A glutamate on one of the target's helices is the landmark of this site, with several side chains of the starting binder gathered around it. The target is a thioredoxin family protein from Flavobacteriales, possibly a single domain of it, and the binder is a 64-residue minibinder that meets it with two helices.

Target sequence: MKKYWEKGISFEEYFKKIEEIVNKDEEKLTPAEKEMLEYYKLGAQRMSRMMKVYKPDEEQVKTLENKNFKGKILIISEGWCGDAGQTVPAVSLFFEGRNEVKIVYRDENPDLIDQFLTNGTRSIPIVVLLDENDGVIAHWGPRPAYGTELLKKYKADPENYPKEQFYNDLQVYYAKNRGYDVITEILDLI

Starting binder sequence: DDDDDDEFKRLLFFFQQLLNFVIILIDLFGDDNDELLEAVISIRQIFMMEFNAFRKMKKKKKKQ

This is the structural model for those sequences.
């Protein structure tokens, strides 16, 4: 884990790089690049909103303090991921001033994400909980339990609950929950 | 396969942008606008379901 931790960037740098992508001139983009740009735009808006509205829950902060967690947080993410656009800012802002958080890109680190497969897939975001010596304590992701139940609903009946409705309901849930469930579930792993 | 798939993706992005915008409005005004949010979700569901059904029908005809 040490080599991936050393490659990690801050949330500030992660968000700045996304803003740079979003602000690029579209005239020279291929259709595929324009599609990816739309995912980055959605994510940037969601992260920007979270940066304005997110406040660490006082009881969750007390829980973290009582656990005396001295480790660090490594997030495997990509700026185009819809789940990451909500989870990455919540985790980063919750631990700000408490435990160090770094972010690495999934596609630059195939060997890393392959250690944390979700039902055989390279699903993101993944939050890796490290001790002070870069040992893996646990990992979390890619979604809180409610989001996983929405995914199961889609997979069970995609004709009557299509992928687009799943994506919409998931983003509504994240907007209302503001990372509360993500932080609860991460704290349960410490 | 081509133009219809692109139009479907454009509608998907449009409604996701609209959802982001509605959520920001709810944050700013502090009102419980769950009814507005549910209306936007319902309208999106109807449009996306009808458009996707039309896409699937055209793809079946092309395979013949």
């Amino acid at each position: 884990m040490k080599k991936y931790w050393e490659k990690g960037i801050s949330f500030e740098e992660y968000f700045k790089k996304i803003e740079e992508i979003v602000n690029k001139d579209e005239e020279k983009l291929t259709p595929a690049e324009k599609e990816m740009l739309e995912y980055y735009k959605l994510g940037a808006q969601r992260m920007s909103r979270m940066m304005k509205v997110y406040k660490p829950d006082e009881e969750q902060v007390k829980t973290l303090e009582n656990k005396n967690f001295k480790g660090k947080i490594l997030i495997i993410s990509e700026g185009w991921c819809g789940d990451a656009g909500q989870t990455v800012p919540a985790v980063s802002l919750f631990f700000e001033g408490r435990n160090e958080v770094k972010i690495v890109y999934r596609d630059e680190n195939p060997d890393l994400i392959d250690q944390f497969l979700t039902n055989g897939t390279r699903s993101i975001p993944i939050v890796v909980l490290l001790d002070e010596n870069d040992g893996v304590i646990a990992h979390w992701g890619p979604r809180p339990a409610y989001g996983t139940e929405l995914l199961k609903k889609y997979k069970a009946d995609p004709e009557n609950y299509p992928k687009e409705q799943f994506y919409n309901d998931l983003q509504v849930y994240y907007a209302k929950n503001r990372g509360y469930d993500v932080i609860t579930e991460i704290l349960d792993l410490i | 396969d081509d133009d219809d798939d692109d139009e479907f993706k454009r509608l998907l992005f449009f409604f996701q942008q609209l959802l982001n915008f509605v959520i920001i409005l709810i944050d700013l005004f502090g009102d419980d606008n769950d009814e507005l949010l549910e209306a936007v979700i319902s309208i999106r569901q109807i449009f996306m379901m009808e458009f996707n059904a039309f896409r699937k029908m055209k793809k079946k005809k092309k395979k013949q």

All structures and outcomes here are computed predictions, and none has been measured. Each candidate adds mutations to the template, the best binder so far, and is compared with it.

## Position 12

Q: What does p.Leu12Phe, in the binder's first helix, do?

A: The modelled interface deteriorates sharply. Leu12 rests against the target's Glu164, the landmark glutamate, and with phenylalanine the binder has no reliable placement. The ring may be too bulky for this spot. The template stays.

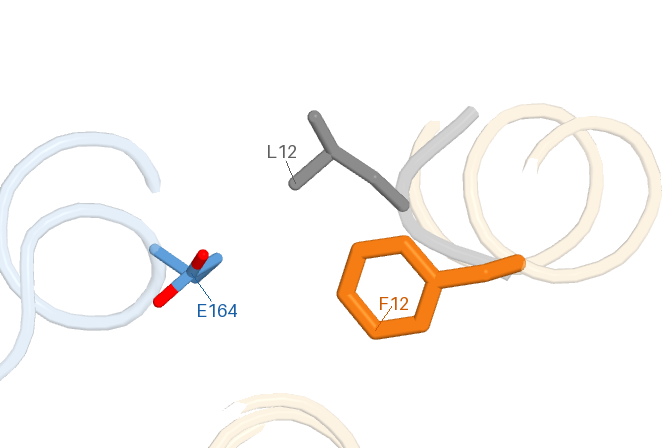
Close-up of p.Leu12Phe on the template's pose near target Glu164, with the old side chain gray, the new one orange and target residues blue. Only one of the repeated predictions is pictured each time, with dashes for its possible hydrogen bonds; the text goes by what most predictions agree on, which may be fewer bonds.

## Positions 12 and 16

Q: How does p.Leu12Ile + p.Gln16Asn fare in the same helix?

A: It is expected to hurt badly and is dropped. In the template, Gln16 lies against the target's Leu42 and hydrogen-bonds to its Arg46. Asparagine has less reach, and isoleucine branches closer to the backbone than leucine. Either change could explain why no dependable pose emerges.

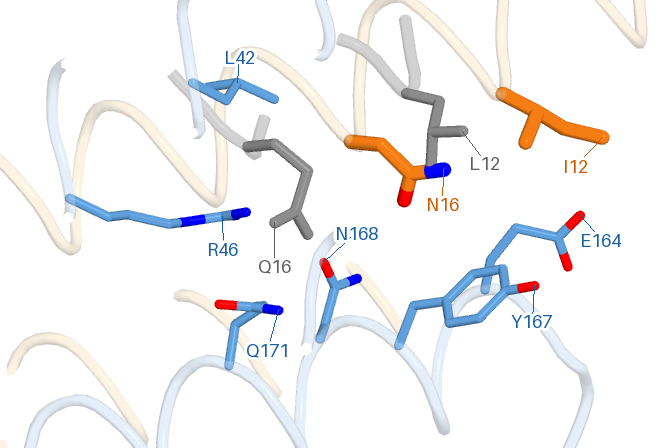
The mutations p.Leu12Ile + p.Gln16Asn, with target Leu42, Arg46 and Glu164 among the residues drawn.

## Positions 24 and 52

Q: What comes of p.Ile24Glu + p.Asn52Lys, one in each helix?

A: The modelled interface improves, and this becomes the template. Neither original residue touches the target steadily, nor does the binder's new Lys52. Glu24, however, settles against the target's Arg49, where a negative charge plausibly suits. Elsewhere, binder Arg44 trades a backbone hydrogen bond with target Glu164 for a salt bridge with Asp169. The credit belongs to the pair.

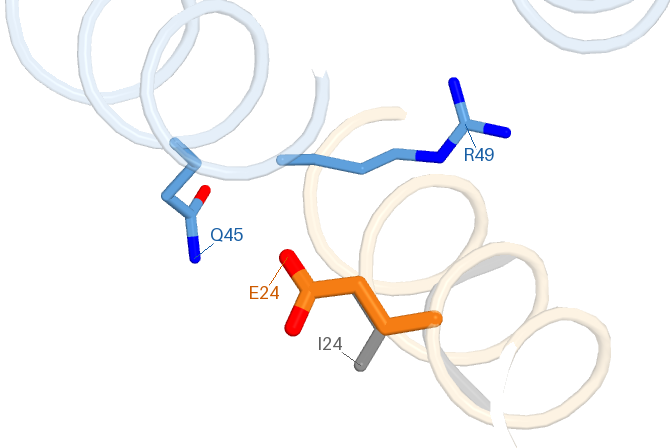
Close-up of p.Ile24Glu beside target Gln45 and Arg49.

## Positions 19 and 31

Q: What about p.Leu19Val + p.Asp31Asn, in the first helix and the loop?

A: The pair is expected to hurt greatly, so the template stands. Leu19 makes a nonpolar contact with the target's Val172, while Asp31 has no steady partner. The candidate cannot be placed with confidence, perhaps because valine falls short, though the loop mutation is not ruled out.

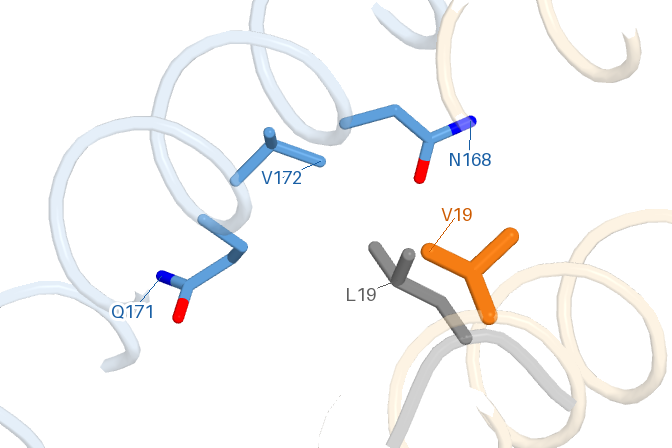
Close-up of p.Leu19Val with target Asn168, Gln171 and Val172.

## Positions 9 and 48

Q: Does p.Lys9Arg + p.Met48Thr, one in each helix, make a difference?

A: The modelled interface is about the same, and neither mutation is kept. Arg9 retains lysine's salt bridge to the target's Glu35 and also reaches Glu38. Thr48 only grazes the target's Gln165, which methionine leans on, and binder Phe13 loses some packing. Gains and losses may cancel.

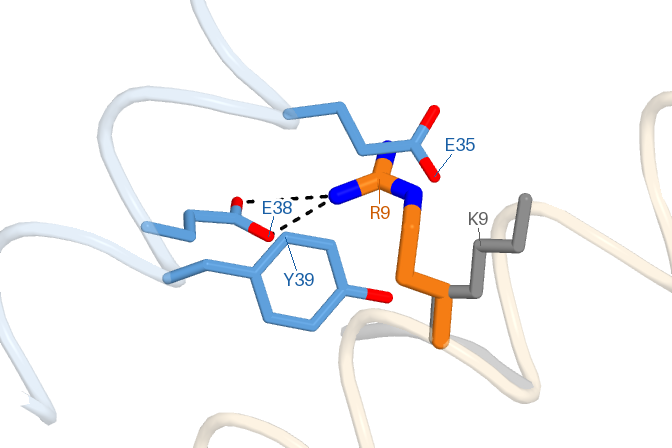
Close-up of p.Lys9Arg with target Glu35, Glu38 and Tyr39.

## Positions 47 and 51

Q: How does the second helix take p.Phe47Val + p.Phe51Leu?

A: The modelled interface deteriorates severely, and the candidate is set aside. Both rings lie against the target's Glu164, and Phe47 also meets its Asn168. Smaller side chains offer less surface, which may be why no trustworthy pose remains.

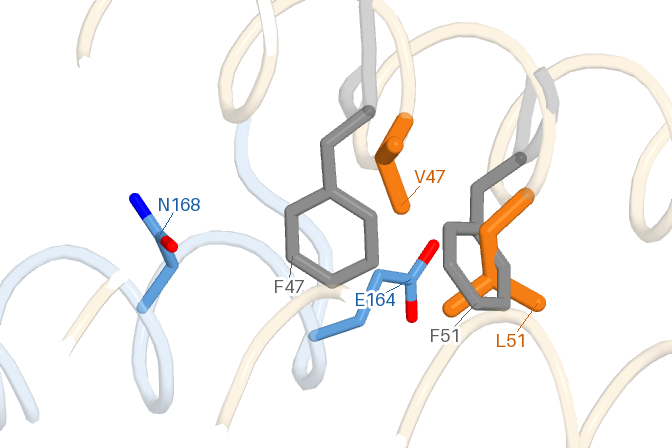
The mutations p.Phe47Val + p.Phe51Leu on the template's pose, near target Glu164 and Asn168.

## Positions 17 and 47

Q: What follows from p.Gln17Glu + p.Phe47Tyr, one in each helix?

A: It is expected to make little difference, and the template is unchanged. Tyr47 preserves the ring's packing and adds a hydrogen bond to the backbone of target Glu164. Gln17 gives up its hydrogen bond to target Glu38, and its replacement, while touching Leu42, puts a like charge beside that glutamate. Repulsion may offset the new bond.

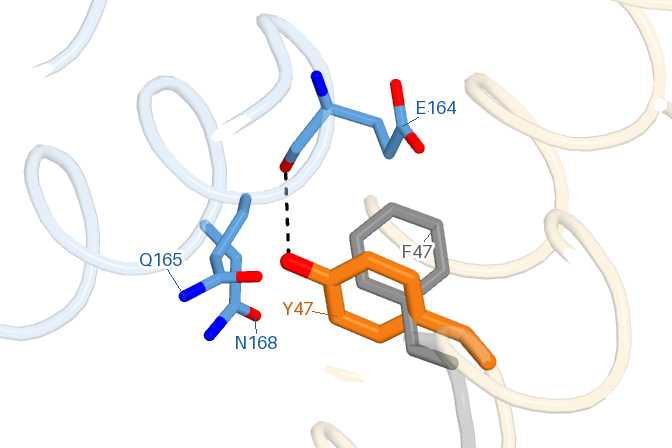
Close-up of p.Phe47Tyr with target Glu164, Gln165 and Asn168.

## Positions 8 and 27

Q: What is the effect of p.Phe8Ala + p.Asp27Phe, at opposite ends of the first helix?

A: It is expected to hurt a great deal and is discarded. Phe8 covers part of the target's Glu164, while Asp27 touches Val53 and forms salt bridges with Arg49 and Arg178 on the target. Alanine removes the ring and phenylalanine removes the charge, so either could account for the lack of a credible pose.

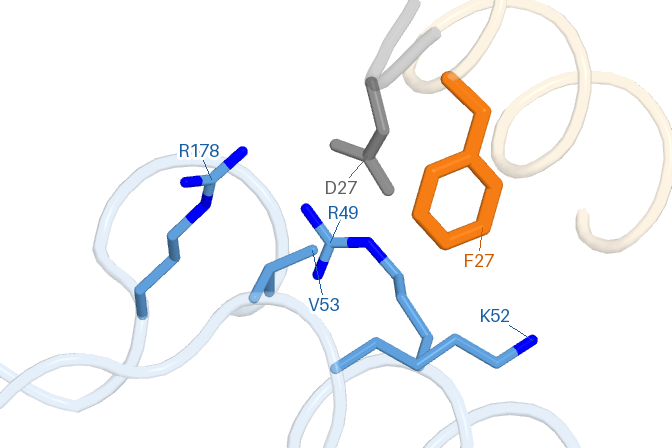
Close-up of p.Asp27Phe on the template's pose, with target Arg49, Lys52, Val53 and Arg178.

## Position 31

Q: What does p.Asp31Glu do in the loop?

A: The modelled interface holds roughly level, so the template remains. Neither acid makes lasting contact with the target, and the extra length seems to find no use.

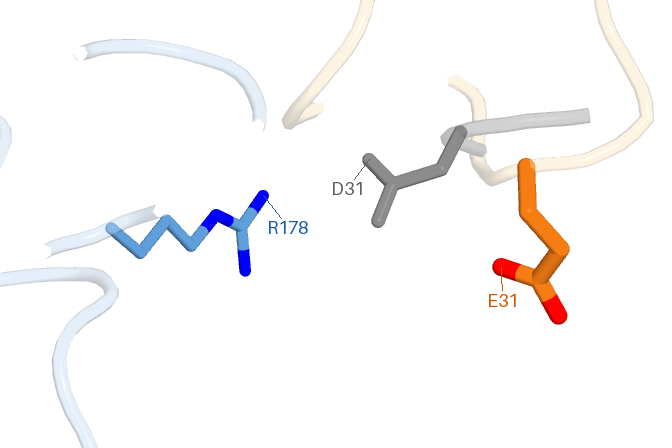
Close-up of p.Asp31Glu near target Arg178.

## Position 20

Q: How does p.Asn20Tyr fare, midway along the first helix?

A: The modelled interface deteriorates drastically, and the mutation is rejected. Asn20 hydrogen-bonds to the target's Gln45 and Arg46. With tyrosine the binder's placement becomes uncertain, suggesting that a large ring cannot stand in for this compact amide.

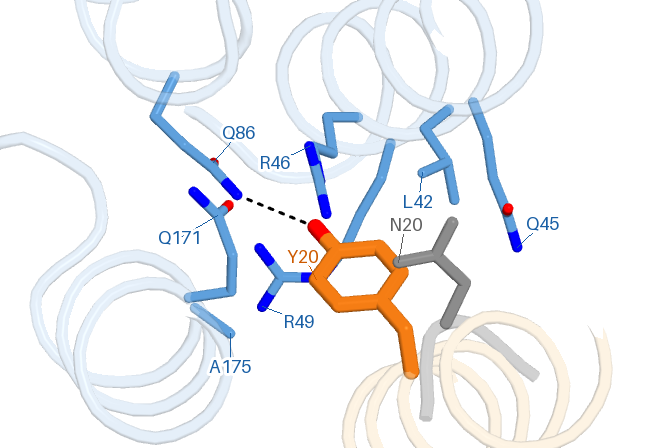
Close-up of p.Asn20Tyr, with target Gln45, Arg46 and Arg49 among its surroundings.

## Positions 19 and 24

Q: What happens with p.Leu19Phe + p.Glu24Leu, both in the first helix?

A: The pair is expected to hurt heavily and is not kept. No firm pose is found. Phenylalanine may crowd the target's Val172, while leucine removes the charge beside its Arg49. Smaller and larger replacements for Leu19 have now both fared poorly, though each came with another mutation.

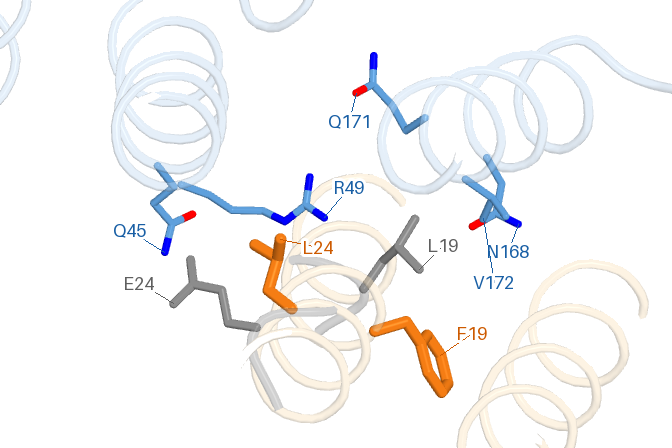
The mutations p.Leu19Phe + p.Glu24Leu on the template's pose, with target Gln45, Arg49, Asn168, Gln171 and Val172.

## Positions 31 and 48

Q: Where does p.Asp31Trp + p.Met48Ser lead, in the loop and second helix?

A: The modelled interface deteriorates steeply, leaving the template in place. Met48 rests on the target's Gln165, Asp31 has no regular contact, and the candidate has no convincing pose. Since threonine at 48 is tolerated alongside Arg9, lost packing is an incomplete explanation. Serine's weak helix preference or the bulky tryptophan might contribute.

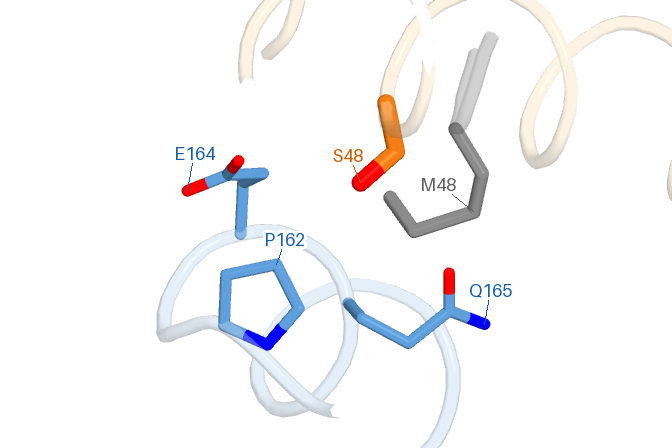
Close-up of p.Met48Ser on the template's pose, with target Pro162, Glu164 and Gln165.

## Position 55

Q: What does p.Arg55Tyr bring to the second helix?

A: It is expected to hurt, so arginine stays. Arg55 forms a salt bridge with the target's Glu164, whereas tyrosine finds no steady partner. The pose shifts, and binder Arg44 loses its bridge to target Asp169. The charge at 55 appears to help hold this helix in position.

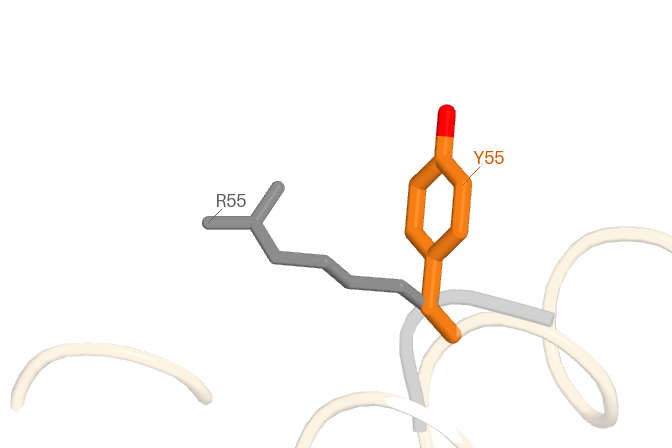
Close-up of p.Arg55Tyr with the old binder laid onto the new pose and no target residue near enough to draw.

## Positions 16 and 51

Q: How does p.Gln16His + p.Phe51Leu turn out, with one mutation in each helix?

A: The modelled interface deteriorates by a wide margin, and the template stands. The binder again lacks a reliable placement. Histidine may not reproduce glutamine's hydrogen bond to target Arg46, and leucine offers less surface to target Glu164. Their effects cannot be separated.

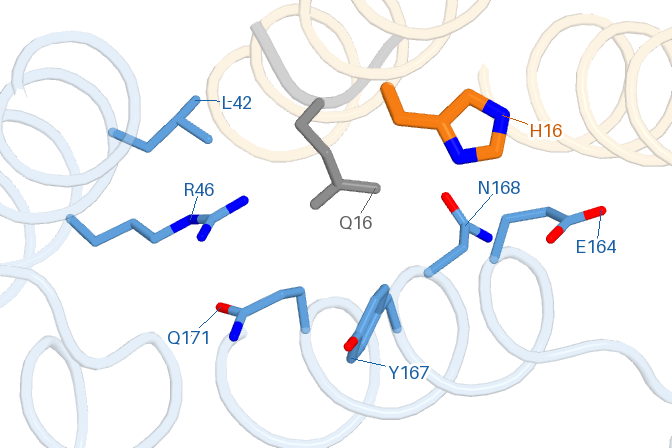
Close-up of p.Gln16His on the template's pose, with target Leu42 and Arg46 among the residues drawn.

## Positions 13 and 15

Q: What comes of p.Phe13Ile + p.Phe15His in the first helix?

A: This pair is expected to help and becomes the template. Phe13 spans the target's Glu35, Glu38, Tyr39 and Leu42, while isoleucine keeps to Glu38 and Tyr39. Phe15 has no steady contact, but histidine packs against target Asn168 and hydrogen-bonds to it, as binder Phe47 loses its hold on the target. The new polar contact may outweigh the lost packing, though neither mutation is tested alone.

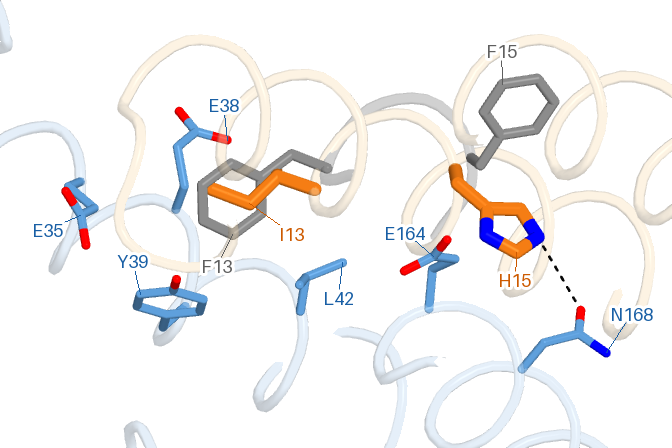
The mutations p.Phe13Ile + p.Phe15His, with target Glu35, Glu38, Tyr39, Leu42, Glu164 and Asn168.

## Positions 8 and 37

Q: What is the result of p.Phe8Tyr + p.Leu37Asn, one in each helix?

A: The modelled interface improves, and both mutations are carried forward. Where Phe8 simply lies against the target's Glu164, tyrosine hydrogen-bonds to it, a natural role for a hydroxyl. Binder Asp3 also ceases to sit close to that like charge. Position 37 has no steady contact in either design, so Tyr8 is the likelier contributor, although it is not isolated.

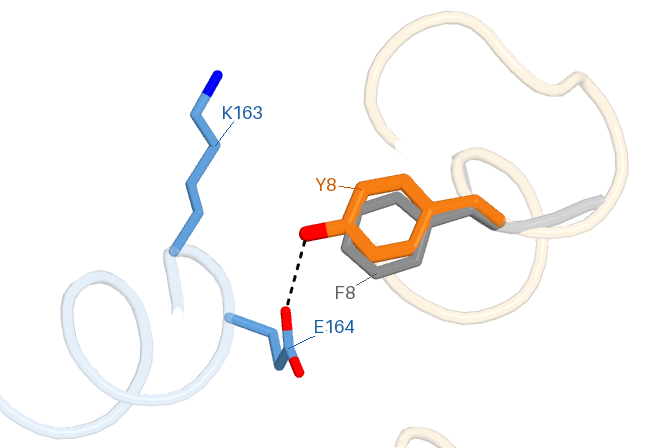
Close-up of p.Phe8Tyr with target Lys163 and Glu164.

## Position 23

Q: What does p.Ile23Phe do in the first helix?

A: It is expected to help and joins the template. Ile23 touches the target's Arg49 and Ala175, whereas phenylalanine lies across Val172, Ala175 and Lys176. These small nonpolar residues and the lysine's hydrocarbon stem plausibly make a good bed for a ring. Binder Glu24 meanwhile moves from target Arg49 to Gln45.

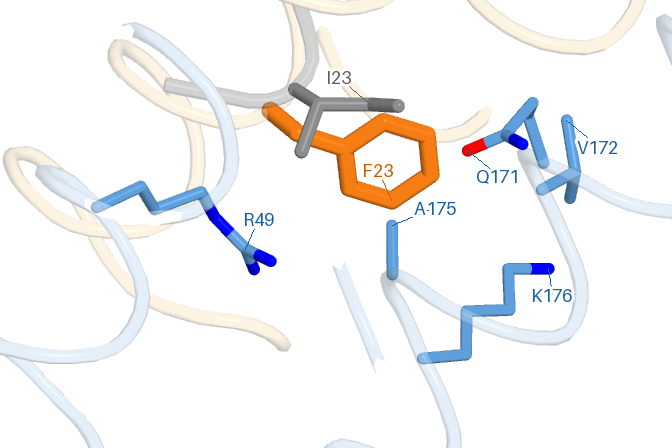
Close-up of p.Ile23Phe with target Arg49, Gln171, Val172, Ala175 and Lys176.

## Positions 44 and 51

Q: How does p.Arg44Ser + p.Phe51Leu fare in the second helix?

A: The modelled interface deteriorates strongly, and the template is retained. Arg44 hydrogen-bonds to the target's Gln165, lies against Asn168 and pairs with the charge of Asp169. Serine manages only a hydrogen bond to Asn168, and the first helix loses some packing too. Leu51 still touches target Glu164, which points toward the missing arginine, yet every candidate carrying Leu51 fares badly.

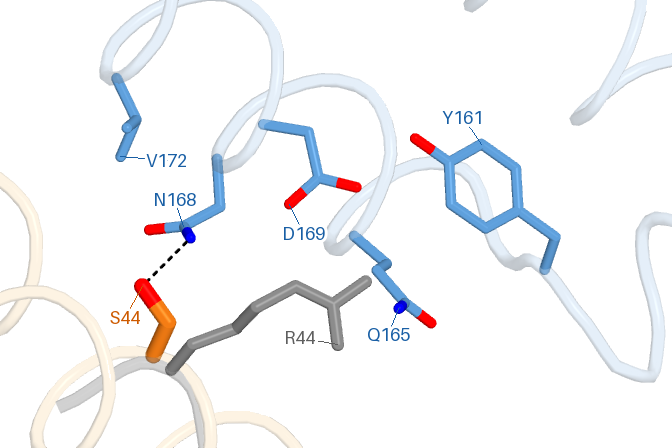
Close-up of p.Arg44Ser with target Tyr161, Gln165, Asn168, Asp169 and Val172.

## What the target favors

The best design carries p.Phe8Tyr + p.Phe13Ile + p.Phe15His + p.Ile23Phe + p.Ile24Glu + p.Leu37Asn + p.Asn52Lys. Its modelled interface is far better than the starting one and is predicted with confidence.

Final binder sequence: DDDDDDEYKRLLIFHQQLLNFVFELIDLFGDDNDELNEAVISIRQIFMMEFKAFRKMKKKKKKQ

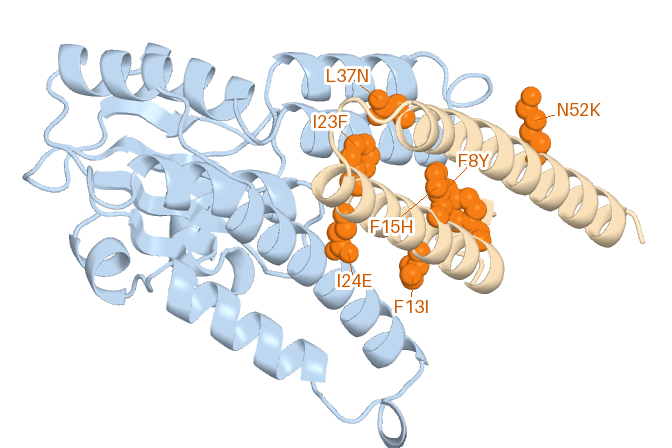
The whole final complex, with the target pale blue, the binder pale orange and side chains that differ from the start as orange spheres.

Around the target's Glu164, the predictions favor a hydrogen-bonding tyrosine at binder position 8, leucine at 12, phenylalanine at 51 and arginine at 55. Nearby, binder His15 and Arg44 suit the target's Asn168 and Asp169. The nonpolar patch around target Val172 and Ala175 favors leucine at 19 and an aromatic ring at 23.

Across the site, the predictions favor binder amides at 16 and 20 for the target's Arg46 and Gln45, acids at 24 and 27 near its Arg49, and a positive charge at 9 facing its Glu35.

The clearest things to avoid, each tested alone, are phenylalanine at 12 and tyrosine at 20 or 55. Paired mutations also argue, less directly, against shortening binder Gln16, Leu19, Arg44 or Phe51, and against removing the charge of Asp27.